Mutating a minibinder against a bacterial toxin

The target is a bacterial toxin, or possibly one domain of it: MPPPKIYNWNADKNQLLLKERGISFERIVFEISLGNELDVVLHPNQEKYPGQMISMVEVDGYICAVPFVETDSEIFLKTIIPSRKATKTYRSKS

The starting minibinder is: GKKPARWVVVAQLLAGKNPVEYVVEFMNENEGLSDEQRRLLDRYERAAEKVKKSKSSANIKELEKVLSEARKILNPSQYQALLLNGIALFQ

Folding the sequences together gives this model.
């Protein structure tokens, strides 16, 4: 069993996201822990962002796209993008 | 005998063994907290207990807010202990 990875992020970005968008990386990690990471996909622009992934996380019925990079020990969250398109794609469960 | 290192005790708490009050008690007893830091831990304990009982959006948002503030007030090790304690509430 691999050891659990630590979540991390830029603290100033996190504060800005909470202030400007009402959601923080802490909330994202809580939702992932609740089982609300619905999908993980490659970033569509692999030329500019090689190896970057996007976590699709449900928060209050809405889907946030959360780009991240991952090492052996760390998942570094880059930003939180609430997405109407992703919401339409992923919302029709249960 | 030998007293366990502080981060060993924190790691044991992060393994999910009696998470909320244990982390708060550990910090209050071992970290030499300011009044501001102690008030933050009281808020954390209240918010975390609400989430433990009910994972409503409002309760999760309050916990989110307290942890965001904790990052400014606590040292990184203390903040990480609270963050991981908070994550364990959802597992």
């Amino acid at each position: 069993m691999p050891p659990p990875k630590i979540y991390n992020w830029n603290a100033d970005k996190n504060q800005l996201l909470l202030k400007e968008r009402g959601i923080s990386f802490e909330r994202i990690v809580f939702e992932i822990s609740l089982g609300n990471e619905l999908d993980v996909v490659l970033h569509p622009n692999q030329e500019k962002y090689p190896g970057q992934m996007i976590s699709m996380v449900e928060v209050d019925g809405y889907i946030c796209a959360v780009p991240f990079v991952e090492t052996d020990s760390e998942i570094f969250l880059k930003t939180i993008i609430p997405s109407r398109k992703a919401t339409k794609t992923y919302r029709s469960k249960s | 005998g030998k007293k366990p290192a502080r981060w060993v005790v924190v790691a044991q708490l992060l393994a999910g063994k009696n998470p909320v009050e244990y982390v708060v008690e550990f910090m209050n007893e071992n970290e030499g907290l300011s009044d501001e830091q102690r008030r933050l831990l009281d808020r954390y304990e209240r918010a975390a207990e609400k989430v433990k009982k009910s994972k409503s959006s409002a309760n999760i948002k309050e916990l989110e807010k307290v942890l965001s503030e904790a990052r400014k007030i606590l040292n990184p090790s203390q903040y990480q202990a609270l963050l991981l304690n908070g994550i364990a509430l959802f597992q």

All structures and outcomes here are computed rather than measured, with each effect judged by comparing predicted interfaces.

1. Ser68Ala, in helix 4, gives a poorer predicted binder. The serine only grazes target Leu18 and Glu26, yet with alanine the binder cannot be placed reliably. The hydroxyl may suit this partly polar spot, though such light contacts explain little. The starting sequence remains the working design.

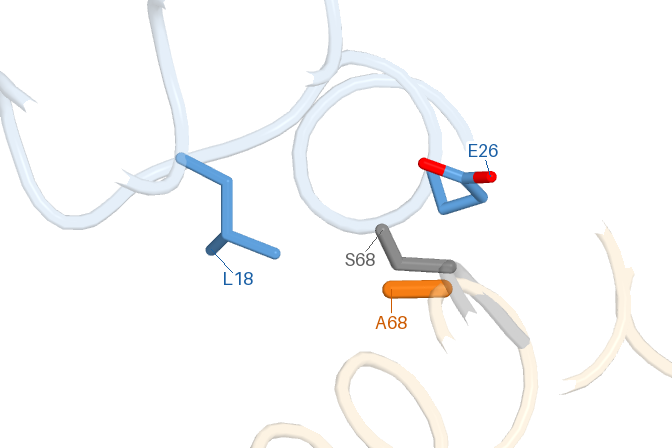
Ser68Ala beside target Leu18 and Glu26, with the old side chain in gray, the new one in orange and target residues in blue. Throughout, dashed lines are the polar contacts of just the one model drawn; some don't hold up in repeat predictions, and the text doesn't count them.

2. Trp7Gln and Val10Ala in helix 1 come with Gly86Ala in helix 5, and the modelled interface improves greatly. Positions 7 and 10 have no stable target contact before or after. Gly86 hardly reaches target Phe30, whereas alanine's methyl group packs against it. Binder Leu67 and Ile87 both leave Phe30, and Leu67 meets target Glu26. Ala86 plausibly fills a small hydrophobic gap and steadies its helix, but its share cannot be separated from the helix 1 changes. All three mutations are carried forward.

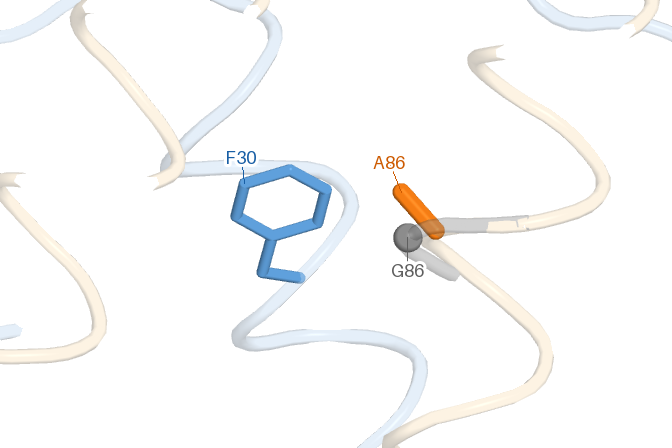
Gly86Ala next to target Phe30.

3. With Glu64Asp and Arg71Ala in helix 4 and Leu83Tyr in helix 5, the modelled interface deteriorates sharply. In the working design, Glu64 hydrogen-bonds to the side chain and backbone of target Ser24 and lies against Arg27, while Arg71 rests on target Ala11 and Leu83 on target Trp9. The variant has no dependable pose, so the two shortened side chains and the added ring are all suspects. None is kept.

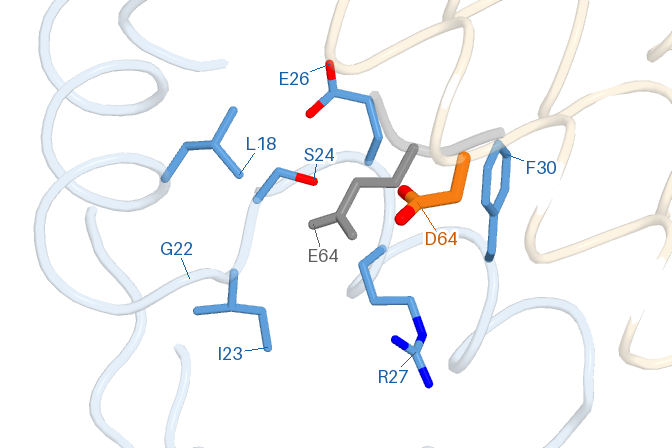
Glu64Asp among target residues including Ser24, Glu26 and Arg27.

4. Lys72Arg in helix 4, together with Gln80Gly and Phe90Leu in helix 5, makes a much poorer predicted binder. Lys72 only brushes target Gln15, but Gln80 hydrogen-bonds to the backbone of target Tyr7, and Phe90 covers target Phe30, Ser33 and Leu34. Glycine cannot supply that bond and tends to loosen helices, while leucine offers less surface than phenylalanine. Either could help explain why no clear binding mode emerges, and the variant is dropped.

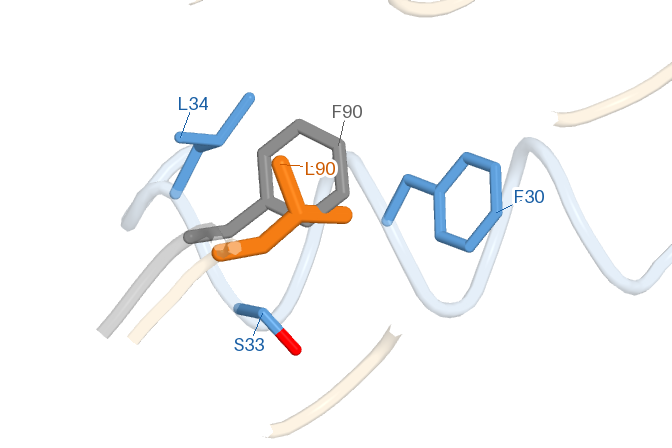
Phe90Leu facing target Phe30, Ser33 and Leu34.

5. Phe90Met on its own leaves the modelled interface about the same. Methionine covers target Phe30, Ser33 and Leu34 just as phenylalanine does. Elsewhere, binder Leu67 returns to target Phe30 and Ile87 reaches target Tyr7. The patch seems to accept a long, flexible hydrophobic side chain in place of a ring, but with no net gain the working design keeps Phe90.

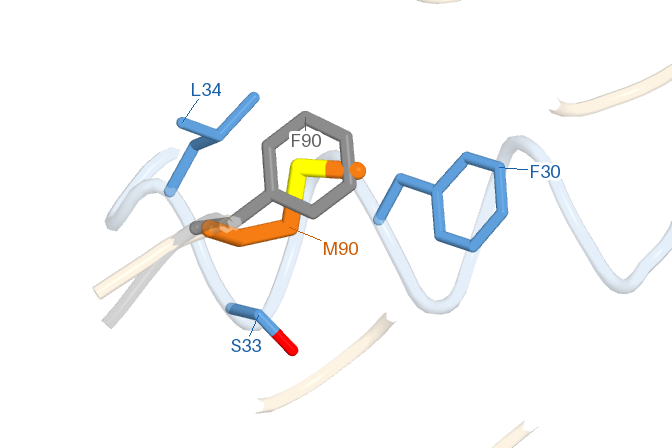
Phe90Met against target Phe30, Ser33 and Leu34.

6. Combining Lys61Leu, Glu64Asp and Leu83Val yields a far poorer predicted binder. Lys61, in helix 4, sits near the like charge of target Arg27, so removing it might be expected to help. However, the variant also shortens the side chains that reach target Ser24 and Trp9, and valine is a weaker helix former than leucine. Its placement is too uncertain to show which change matters, and it is set aside.

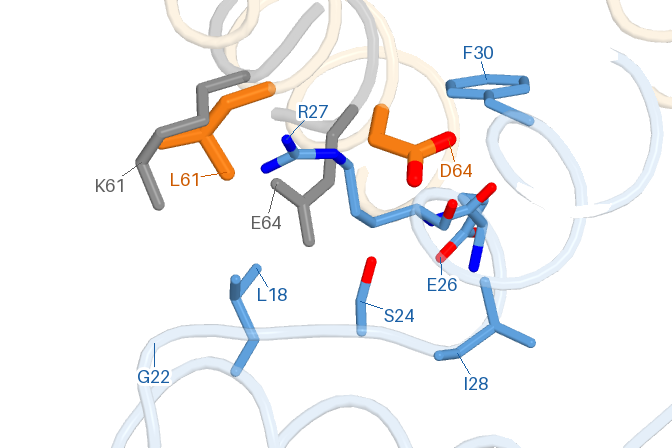
Glu64Asp and Lys61Leu laid onto the earlier design's pose, near target Ser24, Glu26 and Arg27.

7. Under the single mutation Gln80Leu, the modelled interface deteriorates severely. Glutamine's amide hydrogen-bonds to the backbone of Tyr7, in a target strand. Leucine is of similar size but has no polar group to offer, and the binder no longer finds a convincing position. This suggests that the bond is an important anchor, and Gln80 stays.

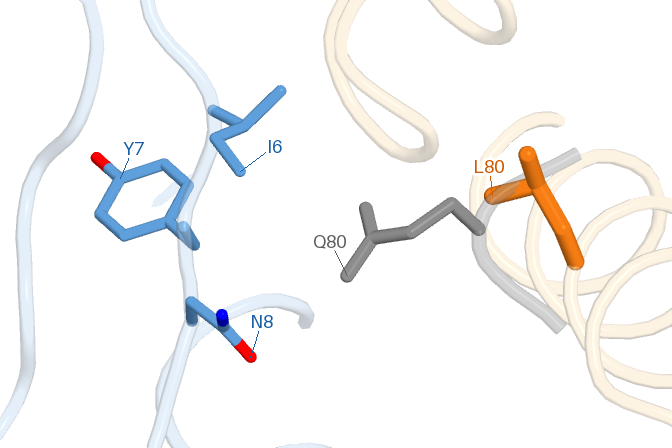
Gln80Leu alongside target Ile6, Tyr7 and Asn8.

8. Arg6Leu, in helix 1, produces a better predicted binder. The arginine just skims target Ile6, and the leucine makes no lasting target contact. A hydrogen bond appears elsewhere, between binder Ser68 and target Gln15. The local contacts do not explain the gain, which may be indirect. Leu6 joins the working design.

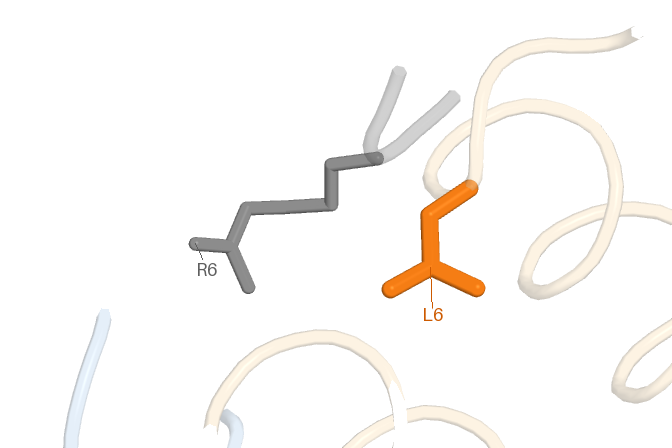
Arg6Leu with the old binder laid onto the new pose and no target residue close enough to draw.

9. Glu64Asn, Tyr79Phe and Leu83Met together make the modelled interface deteriorate badly. Tyr79, in helix 5, lies against target Trp9 and hydrogen-bonds to target Glu26, and phenylalanine lacks the hydroxyl for that bond. The other two mutations alter a second Trp9 partner and the residue bonded to target Ser24. With three changes and no trustworthy pose, the cause stays open. The working design is unchanged.

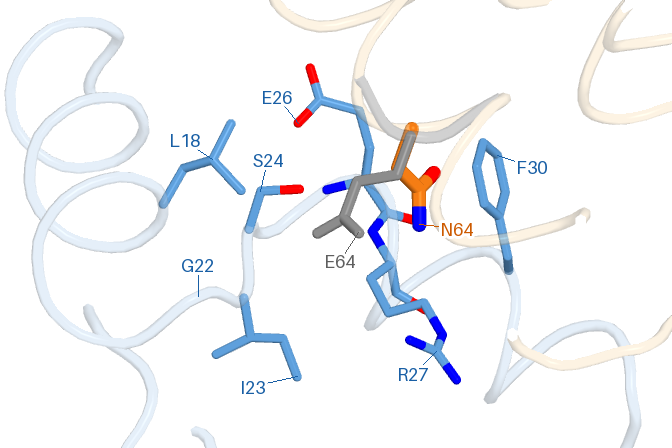
Glu64Asn laid onto the earlier design's pose, with target Ser24, Glu26 and Arg27 nearby.

10. The variant carrying Glu64Tyr, Ile87Tyr and Phe90Met is a much poorer predicted binder. Ile87, in helix 5, normally fits against target Tyr7 and Val29, and Glu64 against target Ser24 and Arg27. Since Phe90Met alone is tolerated in variant 5, crowding by one or both tyrosines is a reasonable guess, although the predicted arrangement is too uncertain to confirm it. The set is discarded.

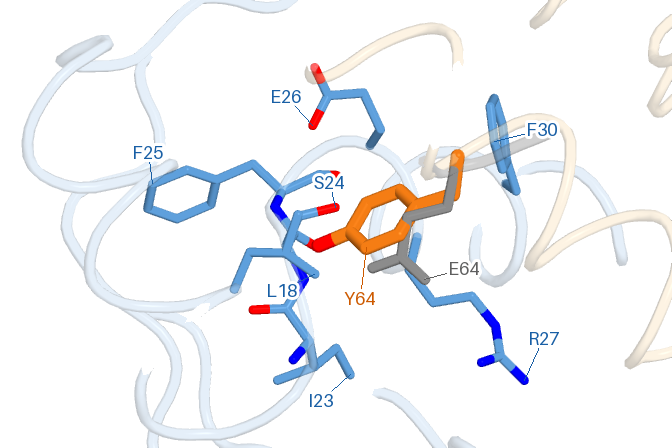
Glu64Tyr laid onto the earlier design's pose, among target residues including Ser24, Arg27 and Phe30.

11. When Lys61Asn, Lys72Glu and Ala86Leu are combined, the modelled interface deteriorates steeply. Asn61 hydrogen-bonds to target Arg27, Glu72 loses the faint touch on target Gln15, and Leu86 still meets target Phe30. New contacts include a salt bridge from binder Glu64 to Arg27 and packing of binder Val51 on Phe30, but the hydrogen bonds from Ser57 to target Asp60 and from Ser68 to target Gln15 disappear. Leucine may be too large where alanine fits, or the charge reversal at 72 may be costly. Despite the added contacts, nothing is carried forward.

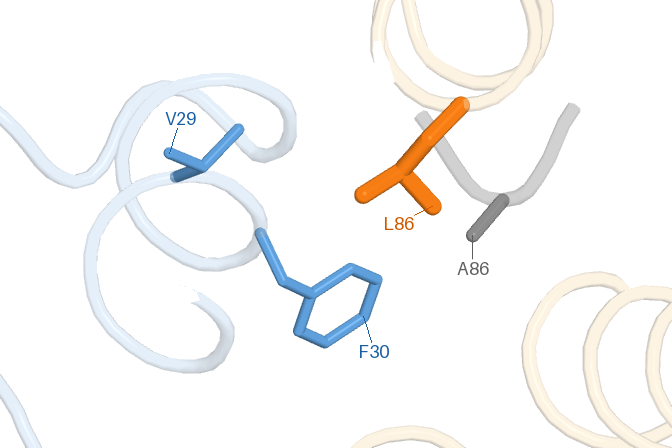
Ala86Leu beside target Val29 and Phe30.

12. Ser57Gln, Lys61Gln and Ser68Asn, all in helix 4, make little difference to predicted binding. Ser57 hydrogen-bonds to target Arg27 and Asp60, whereas Gln57 simply leans on Asp60. Position 61 stays in marginal contact with Arg27. Asn68 trades the bond to target Gln15 for bonds to Ser24 and Glu26, plus packing on Leu18. Losses at one site may offset gains at the other, and the working design stands.

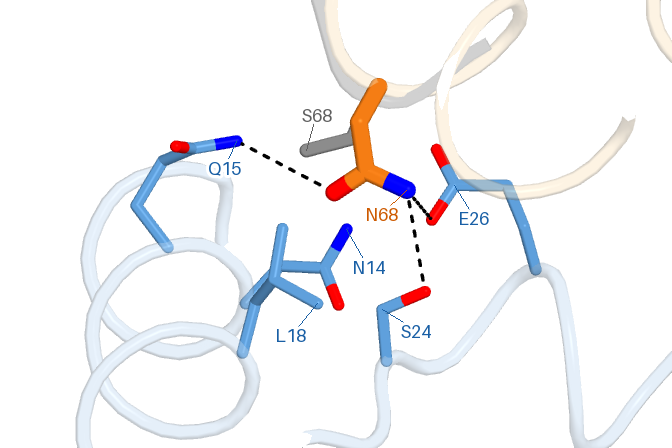
Ser68Asn with target Asn14, Gln15, Leu18, Ser24 and Glu26.

13. Phe90Met, now in the design containing Leu6, leaves the modelled interface essentially level. Methionine again takes over the contacts with target Phe30, Ser33 and Leu34, and binder Arg71 gains a hydrogen bond to target Asn8. The two side chains look interchangeable in both backgrounds, and Phe90 is retained.

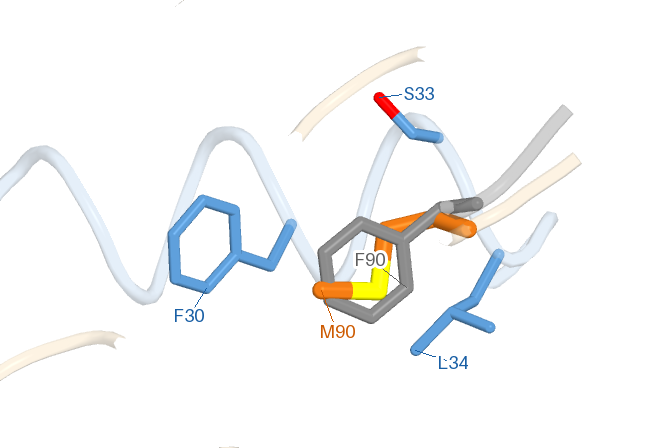
Phe90Met with target Phe30, Ser33 and Leu34.

14. Phe90Asp results in a far poorer predicted binder, with no settled position on the target. A short, charged side chain replaces the ring that covers target Phe30, Ser33 and Leu34. Since methionine works here, the likely problem is lost hydrophobic coverage, along with the cost of stripping water from a carboxylate. The mutation is rejected.

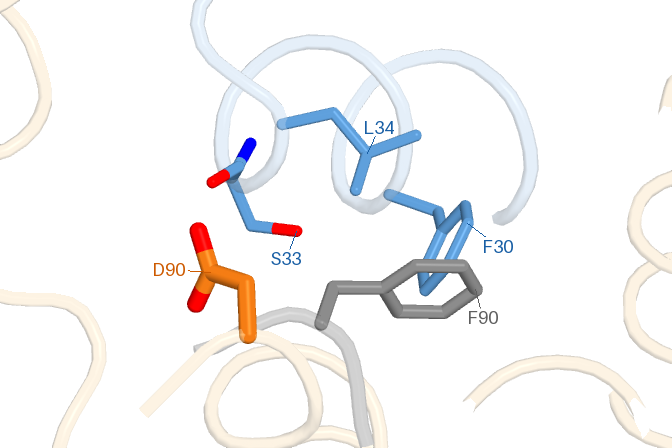
Phe90Asp opposite target Phe30, Ser33 and Leu34.

15. With Ile60Trp in helix 4, plus Gln80Asp and Phe90Val, the modelled interface deteriorates greatly. Trp60 keeps isoleucine's contacts with target Arg27 and Phe30 and adds Leu34, but Val90 reaches only Phe30, and Asp80 loses the bond to the target Tyr7 backbone. The binder shifts, gaining contacts such as a hydrogen bond from Gln91 to target Ser33, while Tyr79 leaves target Trp9 and Ser68 loses target Gln15. The loss at 80 echoes variant 7, though any of the three mutations could contribute. The working design stays as it is.

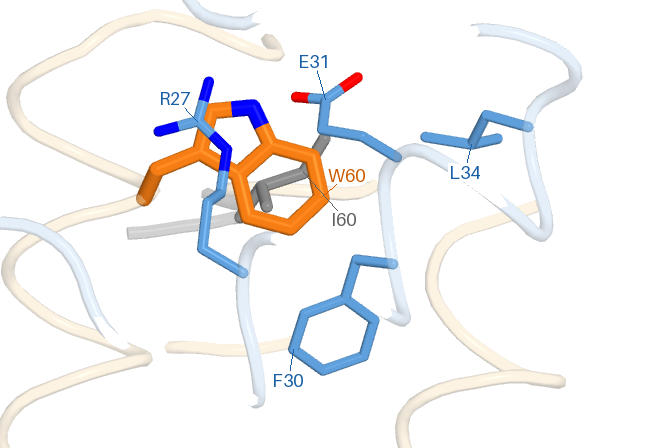
Ile60Trp near target Arg27, Phe30, Glu31 and Leu34.

16. Lys61Thr, Glu64Ala and Phe90Met together give a better predicted binder. Thr61 hydrogen-bonds to target Arg27, which the like-charged lysine only skirts. Ala64 gives up the bonds to target Ser24 and nestles against Glu26, Arg27 and Phe30, while Met90 preserves phenylalanine's contacts. Binder Arg71 gains hydrogen bonds to target Asn8 and the Trp9 backbone, and Ser68 loses its bond to target Gln15. Because Phe90Met alone is neutral, the gain probably involves position 61, 64 or both. Evidently the Ser24 bonds are dispensable in this setting. All three mutations are kept.

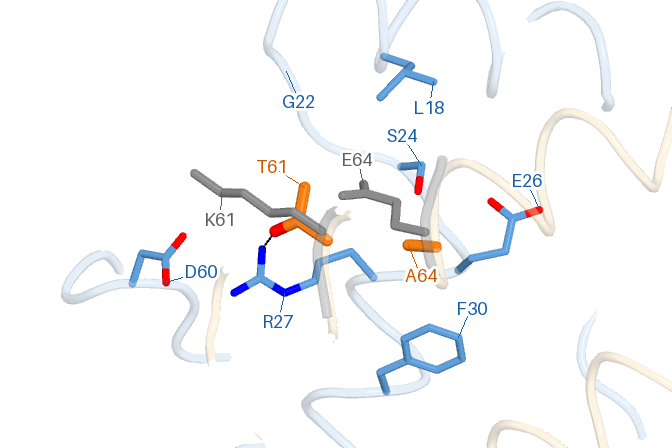
Glu64Ala and Lys61Thr among target residues including Ser24, Glu26, Arg27 and Phe30.

The best design overall is variant 16, a far better predicted binder than the start. It carries Arg6Leu, Trp7Gln, Val10Ala, Lys61Thr, Glu64Ala, Gly86Ala and Phe90Met.

Its sequence is: GKKPALQVVAAQLLAGKNPVEYVVEFMNENEGLSDEQRRLLDRYERAAEKVKKSKSSANITELAKVLSEARKILNPSQYQALLLNAIALMQ

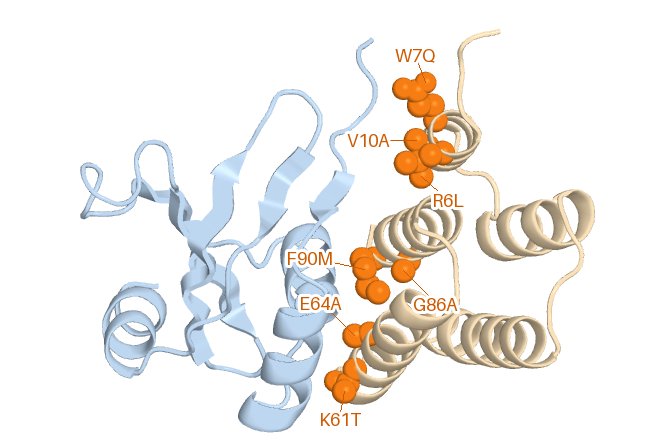
The whole final complex, with the target in pale blue, the binder in pale orange and side chains that differ from the start as orange spheres.

The predictions favor a binder whose helices 4 and 5 surround target Phe30 with nonpolar side chains: Ile60, Leu63, Ala64, Leu67, Ala86 and Met90. Alanine appears to suit positions 64 and 86, although each arrives alongside other mutations. Position 90 calls for a sizeable hydrophobic residue, phenylalanine or methionine, that also reaches target Ser33 and Leu34. Binder Leu83 extends the packing to target Trp9, and Ile87 to target Tyr7 and Val29.

Around that core, the predictions favor well-placed polar groups. The clearest case is Gln80, bonded to the target Tyr7 backbone. Tyr79 pairs a ring on target Trp9 with a hydroxyl for Glu26, and Arg71 reaches target Asn8 and the Trp9 backbone. Small, neutral Ser57 and Thr61 engage target Arg27, with Ser57 also bonding to Asp60, and position 68 seems to prefer a polar side chain.

The single mutations to avoid are aspartate at 90, leucine at 80 and alanine at 68. On weaker evidence from combined mutations, the predictions also discourage replacing Tyr79 or Leu83, shrinking position 90, and adding bulk at 60, 64, 86 or 87.